The target is an aspartyl protease from Cyanobacteriota.

Target sequence: MGKVLTTVTITNRADQIRAEEGLIPEKEIRTVTLNKILVDTGATTLCLPSELIAQLGLKLLKEVDVSTASGLRKARIFRDAVLSLYDREGTFECLELPGGTEPLLGVIPLEALGLELDLQKQQVRVLPMGPSQTYLTIL

Starting minibinder sequence: SYELEYEWYIYVLKFYIKEMKKLKKKIKKSKDKEKREEYKEEYEKYKRWFFIDKKEFLEFLKEVEAEQ

The two are predicted to dock like this:
Amino acid sequence: MGKVLTTVTITNRADQIRAEEGLIPEKEIRTVTLNKILVDTGATTLCLPSELIAQLGLKLLKEVDVSTASGLRKARIFRDAVLSLYDREGTFECLELPGGTEPLLGVIPLEALGLELDLQKQQVRVLPMGPSQTYLTIL
Amino acid sequence: SYELEYEWYIYVLKFYIKEMKKLKKKIKKSKDKEKREEYKEEYEKYKRWFFIDKKEFLEFLKEVEAEQ
Repeated sequence: MGKVLTTVTITNRADQIRAEEGLIPEKEIRTVTLNKILVDTGATTLCLPSELIAQLGLKLLKEVDVSTASGLRKARIFRDAVLSLYDREGTFECLELPGGTEPLLGVIPLEALGLELDLQKQQVRVLPMGPSQTYLTIL
Repeated sequence: SYELEYEWYIYVLKFYIKEMKKLKKKIKKSKDKEKREEYKEEYEKYKRWFFIDKKEFLEFLKEVEAEQ
């Protein structure tokens, strides 16, 4: 079974607001593009290592217990990450991973943006979306 | 919690200092004028965010002190 990798741009929403209000130039908005983020339905949300969260300037929200392949552990949640991929975007919370680990794109952002993991074809499938539709039916 | 926020502020400030040090080395070693200017711009971006975060950290410390 091969891995499904995709490209995502992650942007600090608070910086976008600062730029809209004229407090910083648009070029100062903190953003990163990940060319090979692993799409992993075993993960609940967007997961980023500490250094990427710091680079993005995301704000700490809380500490939670998370289920991992090796059991429960404590992790920190950060807020206001704008995910942009496949011409869709939304704002999501981000779970911290240990430094040096690879980022993961989990199920909540996929479902909210109308994206499916197609393991048979090893790709992300983009579901149709009308002008006023959303895939946030459960939230 | 104040403790979680304090630890994260410290991590971020150290991260920005480390990135700025890396960029200083790249500026000094770079022989390509265009690349050197790109590194200088990136350095100035990190410097601006460092001082913004430092200001926020100092305000956070005042809030913690006032709560005691």

All structures and outcomes described here are a model's predictions, and none has been measured in an experiment.

The first variant carries F15L, in helix 1 of the binder, where F15 rests against the target's E51, A54 and Q55. By the model, it is less likely to bind than the starting design, which remains the incumbent, the best design so far. L15 reaches only A54. Elsewhere, binder Y16 gains a hydrogen bond to the backbone of target Q55 and binder D53 a salt bridge to target R30, while binder W49 loses touch with target D15 and I24. Leucine is hydrophobic, but it probably covers too little of the target helix to replace a broad ring.

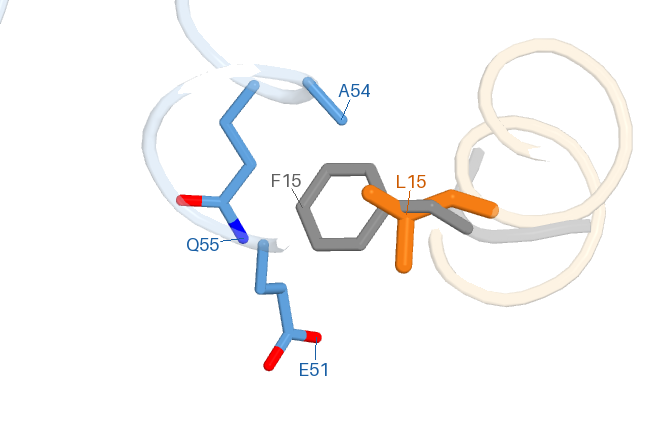
F15L is shown beside target E51, A54 and Q55, with the old side chain in gray, the new one in orange and the target's residues in blue. Dashes in these pictures mark polar contacts in a single prediction; only those that persist from model to model count as bonds in the text.

F15M replaces the same ring, which lies across target E51, A54 and Q55, with a flexible, unbranched side chain. The predicted effect is negative, and F15 stays. Methionine also keeps only the contact with A54, and the salt bridge from binder D53 to target R30 appears again without making up the difference. Together, the two substitutions suggest that shape and reach matter here as well as hydrophobicity.

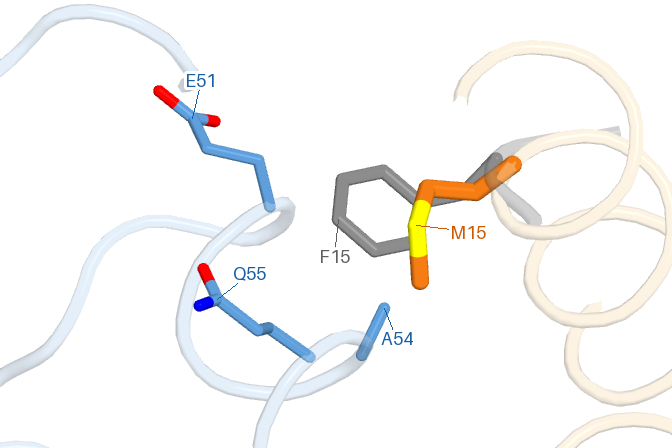
F15M is shown with target E51, A54 and Q55.

In helix 2 of the binder, R48A removes an arginine that forms a salt bridge with target E28. This variant is more likely to bind, by the model, and becomes the incumbent, so A48 is carried forward. The alanine only grazes E28, but its neighbor W49 now settles against that glutamate and gives up target D15 and I24. Binder Y16 hydrogen-bonds to the backbone of target Q55, and binder D53 pairs with target R30.

Those Y16 and D53 contacts also appear with F15L, so they do not guarantee a gain. One plausible reading is that the arginine's salt bridge is worth little, as is common where water competes for the charges, and that a small, helix-favoring residue lets helix 2 sit better.

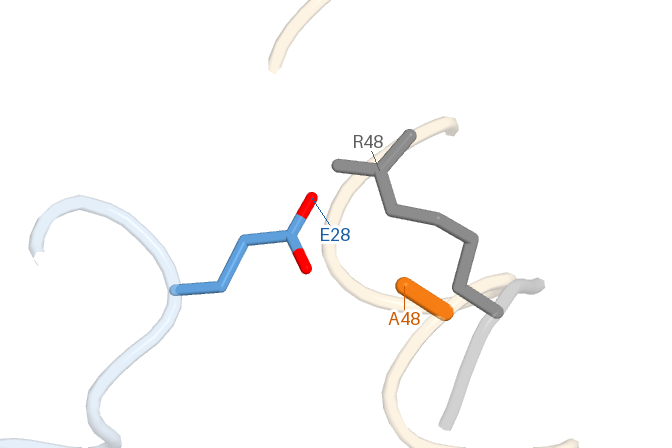
R48A is shown next to target E28.

W49S changes the adjacent binder tryptophan, which hydrogen-bonds to the backbone of target E28 and lies against E28 and R30. The predicted effect is strongly negative, and the substitution is dropped. The model can no longer place the binder reliably, so there are no new contacts to interpret. Tryptophan offers a wide surface and a hydrogen-bond donor in one rigid group, and serine is probably too short to supply either where it is needed.

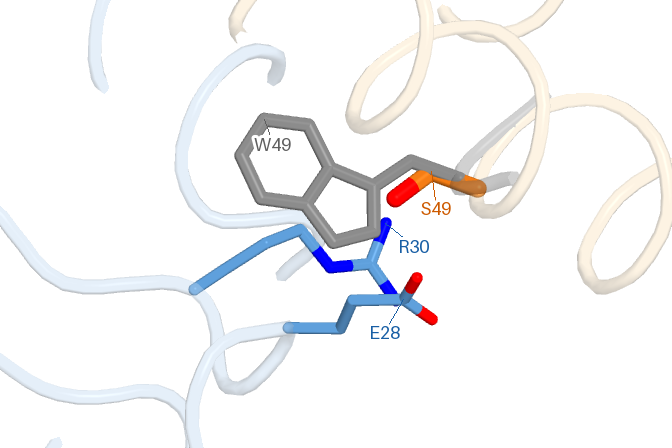
W49S is shown with target E28 and R30, with the variant laid onto the incumbent's pose.

Y46F removes the hydroxyl from a helix 2 tyrosine that only brushes target Q55. The predicted effect is neutral, and the incumbent keeps Y46. F46 makes no consistent contact with the target, which suggests that the tyrosine's marginal contact contributes little.

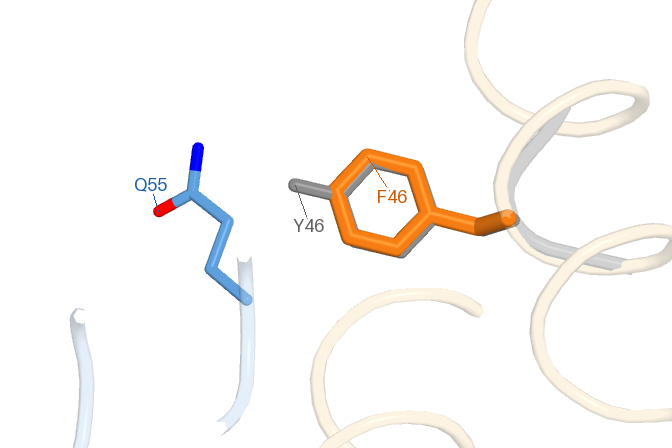
Y46F is shown near target Q55.

Near the start of binder helix 1, L4A shortens a leucine that sits against target L60, E63 and R76. By the model, the variant is about as likely to bind as the incumbent, and it is not adopted. A4 just skims L60 and E63, and binder W8 also loses its contact with target L60. Position 4 seems to be a forgiving edge of the interface: a residue can touch the target without being essential.

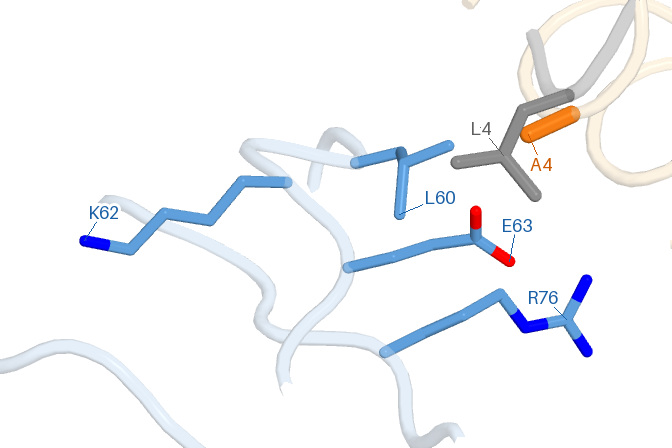
L4A is shown among target L60, K62, E63 and R76.

E19K reverses a charge farther along helix 1, where E19 has no lasting contact with the target. The predicted likelihood of binding hardly moves, so E19 stays. K19 comes just within reach of target Q55, and binder Y46 now rests against Q55 and hydrogen-bonds to it. These additions bring no clear benefit, perhaps because such polar groups are about equally well satisfied by water.

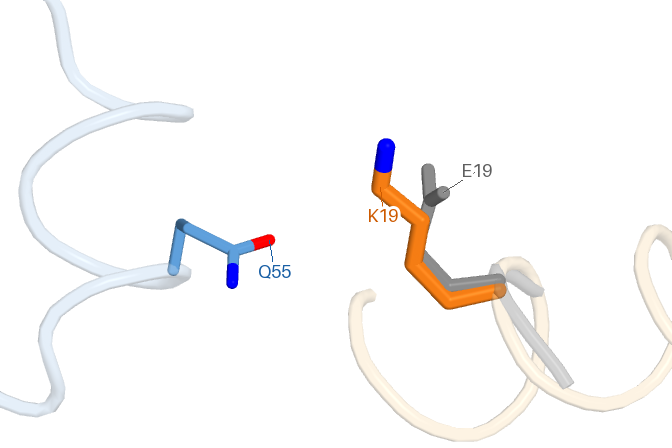
E19K is shown with target Q55.

F15Y adds a hydroxyl to the binder ring that covers target E51, A54 and Q55. The predicted effect is neutral, and the incumbent is unchanged. Y15 loses E51 but holds on to A54 and Q55, whereas leucine and methionine keep only A54. The likely requirement is therefore an aromatic ring that spans A54 and Q55, with the E51 contact mattering less.

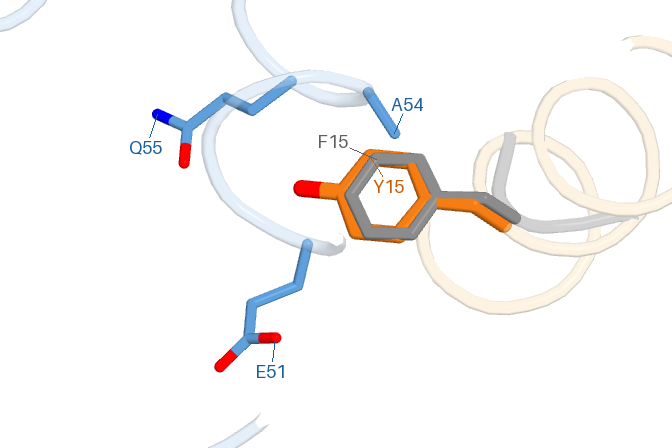
F15Y is shown alongside target E51, A54 and Q55.

W8V puts a small, branched residue in place of the helix 1 tryptophan that nestles among target I53, A54, L60, R76 and F78. This variant is far less likely to bind, by the model, and W8 is retained. No dependable arrangement of the complex emerges. The tryptophan probably anchors the binder in this largely hydrophobic patch, which valine is too small to fill. Valine's weaker preference for helices may add to the cost.

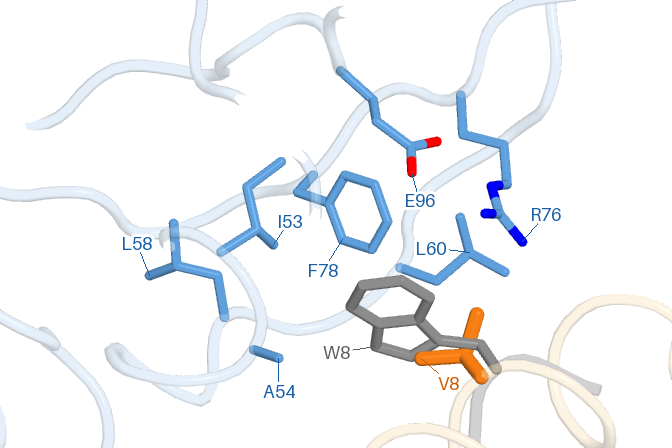
W8V is laid onto the incumbent's pose, with target I53, A54, L60, R76 and F78 among the residues drawn.

One turn along the same helix, Y11H replaces a tyrosine that leans on target S50 and A54. The predicted effect is negative, and the incumbent stands. H11 makes only glancing contact with A54, and binder F15 loses target E51, although binder W8 gains a hydrogen bond to the backbone of target L58. Histidine's smaller, more polar ring appears to cover this stretch of the target helix less well.

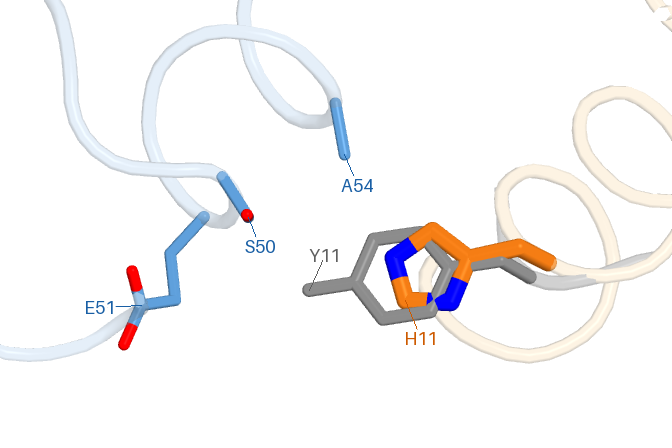
Y11H is shown with target S50, E51 and A54.

Y11F takes the same tyrosine, in contact with target S50 and A54, and removes only its hydroxyl. By the model, binding is about as likely as before, and Y11 is kept. F11 preserves the contacts with both residues. Set beside the histidine result, this suggests that the six-membered ring does the work and the hydroxyl is dispensable.

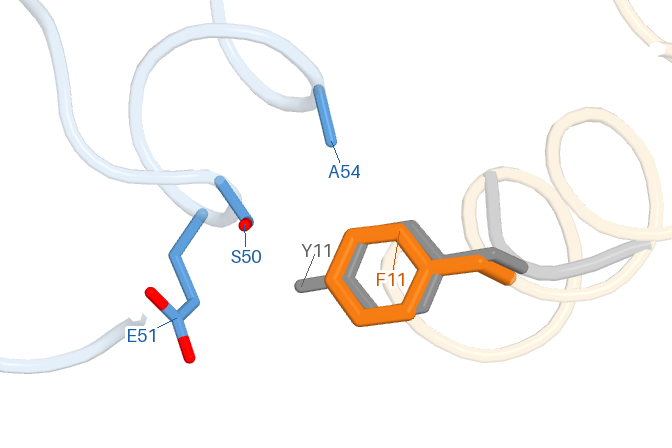
Y11F is shown beside target S50, E51 and A54.

Back in helix 2, D53E adds a methylene group to the binder aspartate that forms a salt bridge with target R30. The predicted effect is positive, and this variant, carrying both A48 and E53, becomes the incumbent. E53 keeps the bridge to R30 and forms another with target K59. The longer side chain probably lets the same negative charge reach both basic residues.

The contacts of helix 1 change too. Binder W8 hydrogen-bonds to the backbone of target L58, binder Y9 meets target K59, and binder Y16 rests against target Q55. In exchange, W8 no longer lies against target L60, nor binder W49 against target E28, so some of the gain may come from a small readjustment across the interface.

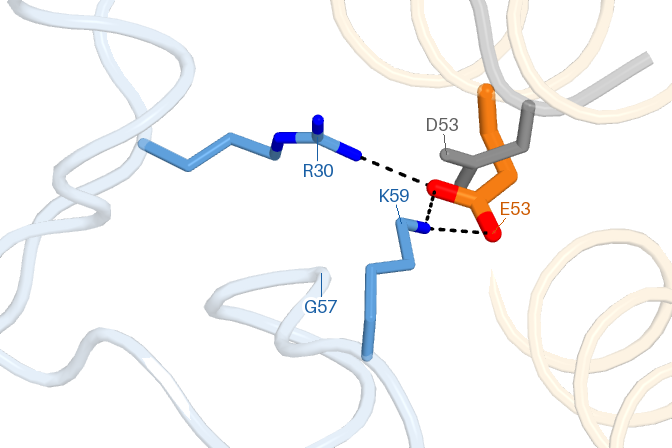
D53E is shown with target R30, G57 and K59.

E34K reverses the charge of a helix 2 glutamate that makes no regular contact with the target. The predicted effect is neutral, and the substitution is not carried forward. K34 finds no partner on the target either, and the position is presumably too remote for its charge to matter.

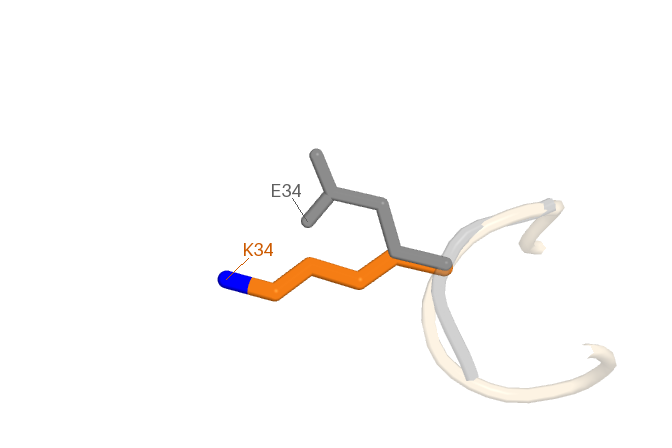
E34K is shown on the binder, with no target residue close enough to be drawn.

E5V places a hydrophobic residue at a helix 1 position where glutamate lightly touches target L60. The model finds the variant about equally likely to bind, so E5 remains. V5 makes the same faint contact, apparently too slight for its hydrophobicity to help. Meanwhile, the changes at binder W8, Y9, Y16 and W49 that accompany D53E all reverse. Since this costs nothing evident, the benefit of D53E more plausibly comes from the glutamate's own salt bridges.

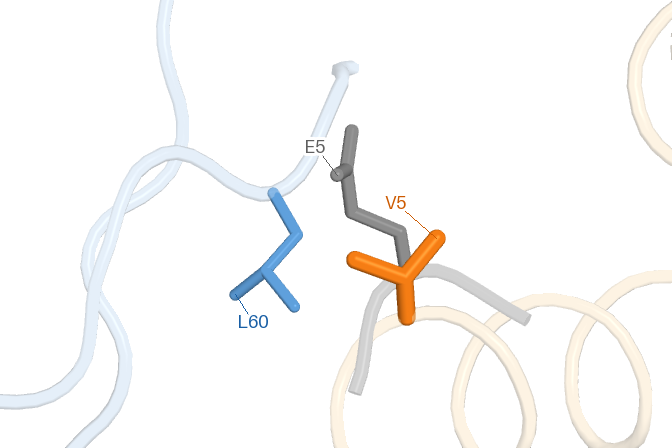
E5V is shown near target L60.

E53Y exchanges the binder glutamate that bridges target R30 and K59 for a large, uncharged ring. The predicted effect is strongly negative, and the incumbent keeps E53. The binder shifts on the target, and Y53 hydrogen-bonds to the backbone of target G99 instead. Binder W8 loses its hydrogen bond to target L58, and binder Y9 and V12 come away from target K59 and A54, respectively. A negative charge here probably helps hold the binder in register, although the tyrosine's bulk may also contribute to the shift.

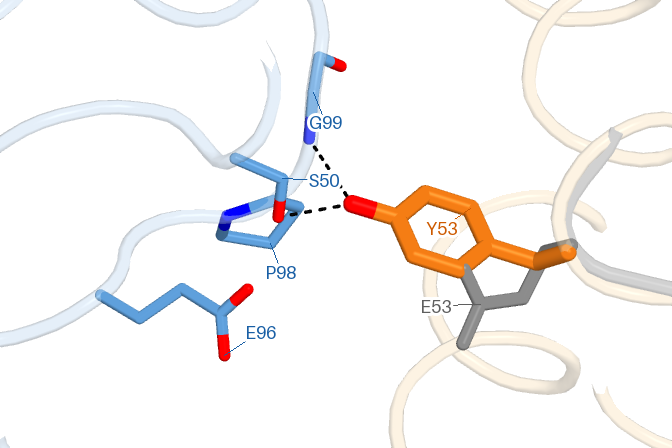
E53Y is shown with target S50, E96, P98 and G99, with the incumbent binder laid onto the variant's pose.

W49T puts threonine in place of the binder tryptophan that now lies against target R30 and Q55 and still hydrogen-bonds to the backbone of target E28. By the model, this variant is much less likely to bind, and W49 stays. As with serine, the binder cannot be positioned with any confidence. Both small, polar replacements fare badly, one with D53 and one with E53, which suggests that the extended salt bridging cannot stand in for the large indole ring.

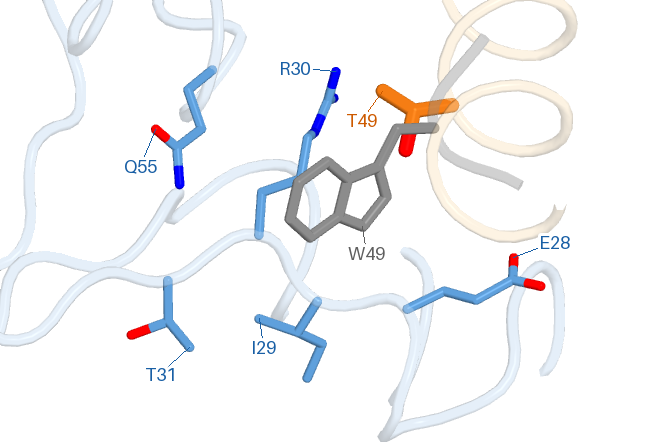
W49T is shown with target E28, I29, R30, T31 and Q55.

The best design overall is the incumbent carrying R48A and D53E. By the model, it is far more likely to bind than the starting design, and its interface is predicted with confidence.

Final sequence: SYELEYEWYIYVLKFYIKEMKKLKKKIKKSKDKEKREEYKEEYEKYKAWFFIEKKEFLEFLKEVEAEQ

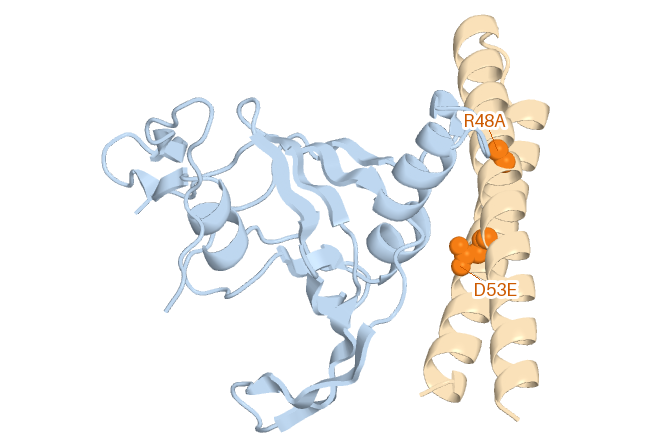
The whole final complex is shown with the target in pale blue, the binder in pale orange and the substituted side chains, A48 and E53, as orange spheres.

Against this target, the predictions favor a binder with an aromatic face on helix 1. Binder W8 occupies the patch formed by target I53, A54, R76 and F78. Binder positions 11 and 15 do best with six-membered aromatic rings lying along the target helix from S50 to Q55, and phenylalanine or tyrosine serves at either. Binder Y16 adds hydrogen bonds to target R30 and the backbone of A54 and Q55, though no variant tests its importance.

On helix 2, the predictions favor tryptophan at 49, against target R30 and the backbone of E28, with alanine preferred to arginine beside it at 48. Position 53 calls for an acidic side chain long enough to reach both target R30 and K59. Binder E56, also untested, pairs with the same basic residues and with target R18.

The changes to avoid, by the model, are small residues at binder positions 8 and 49, leucine or methionine at 15, histidine at 11 and tyrosine at 53. The substitutions tried at binder positions 4, 5, 19, 34 and 46 make little predicted difference, so these look like the safest places to vary the sequence.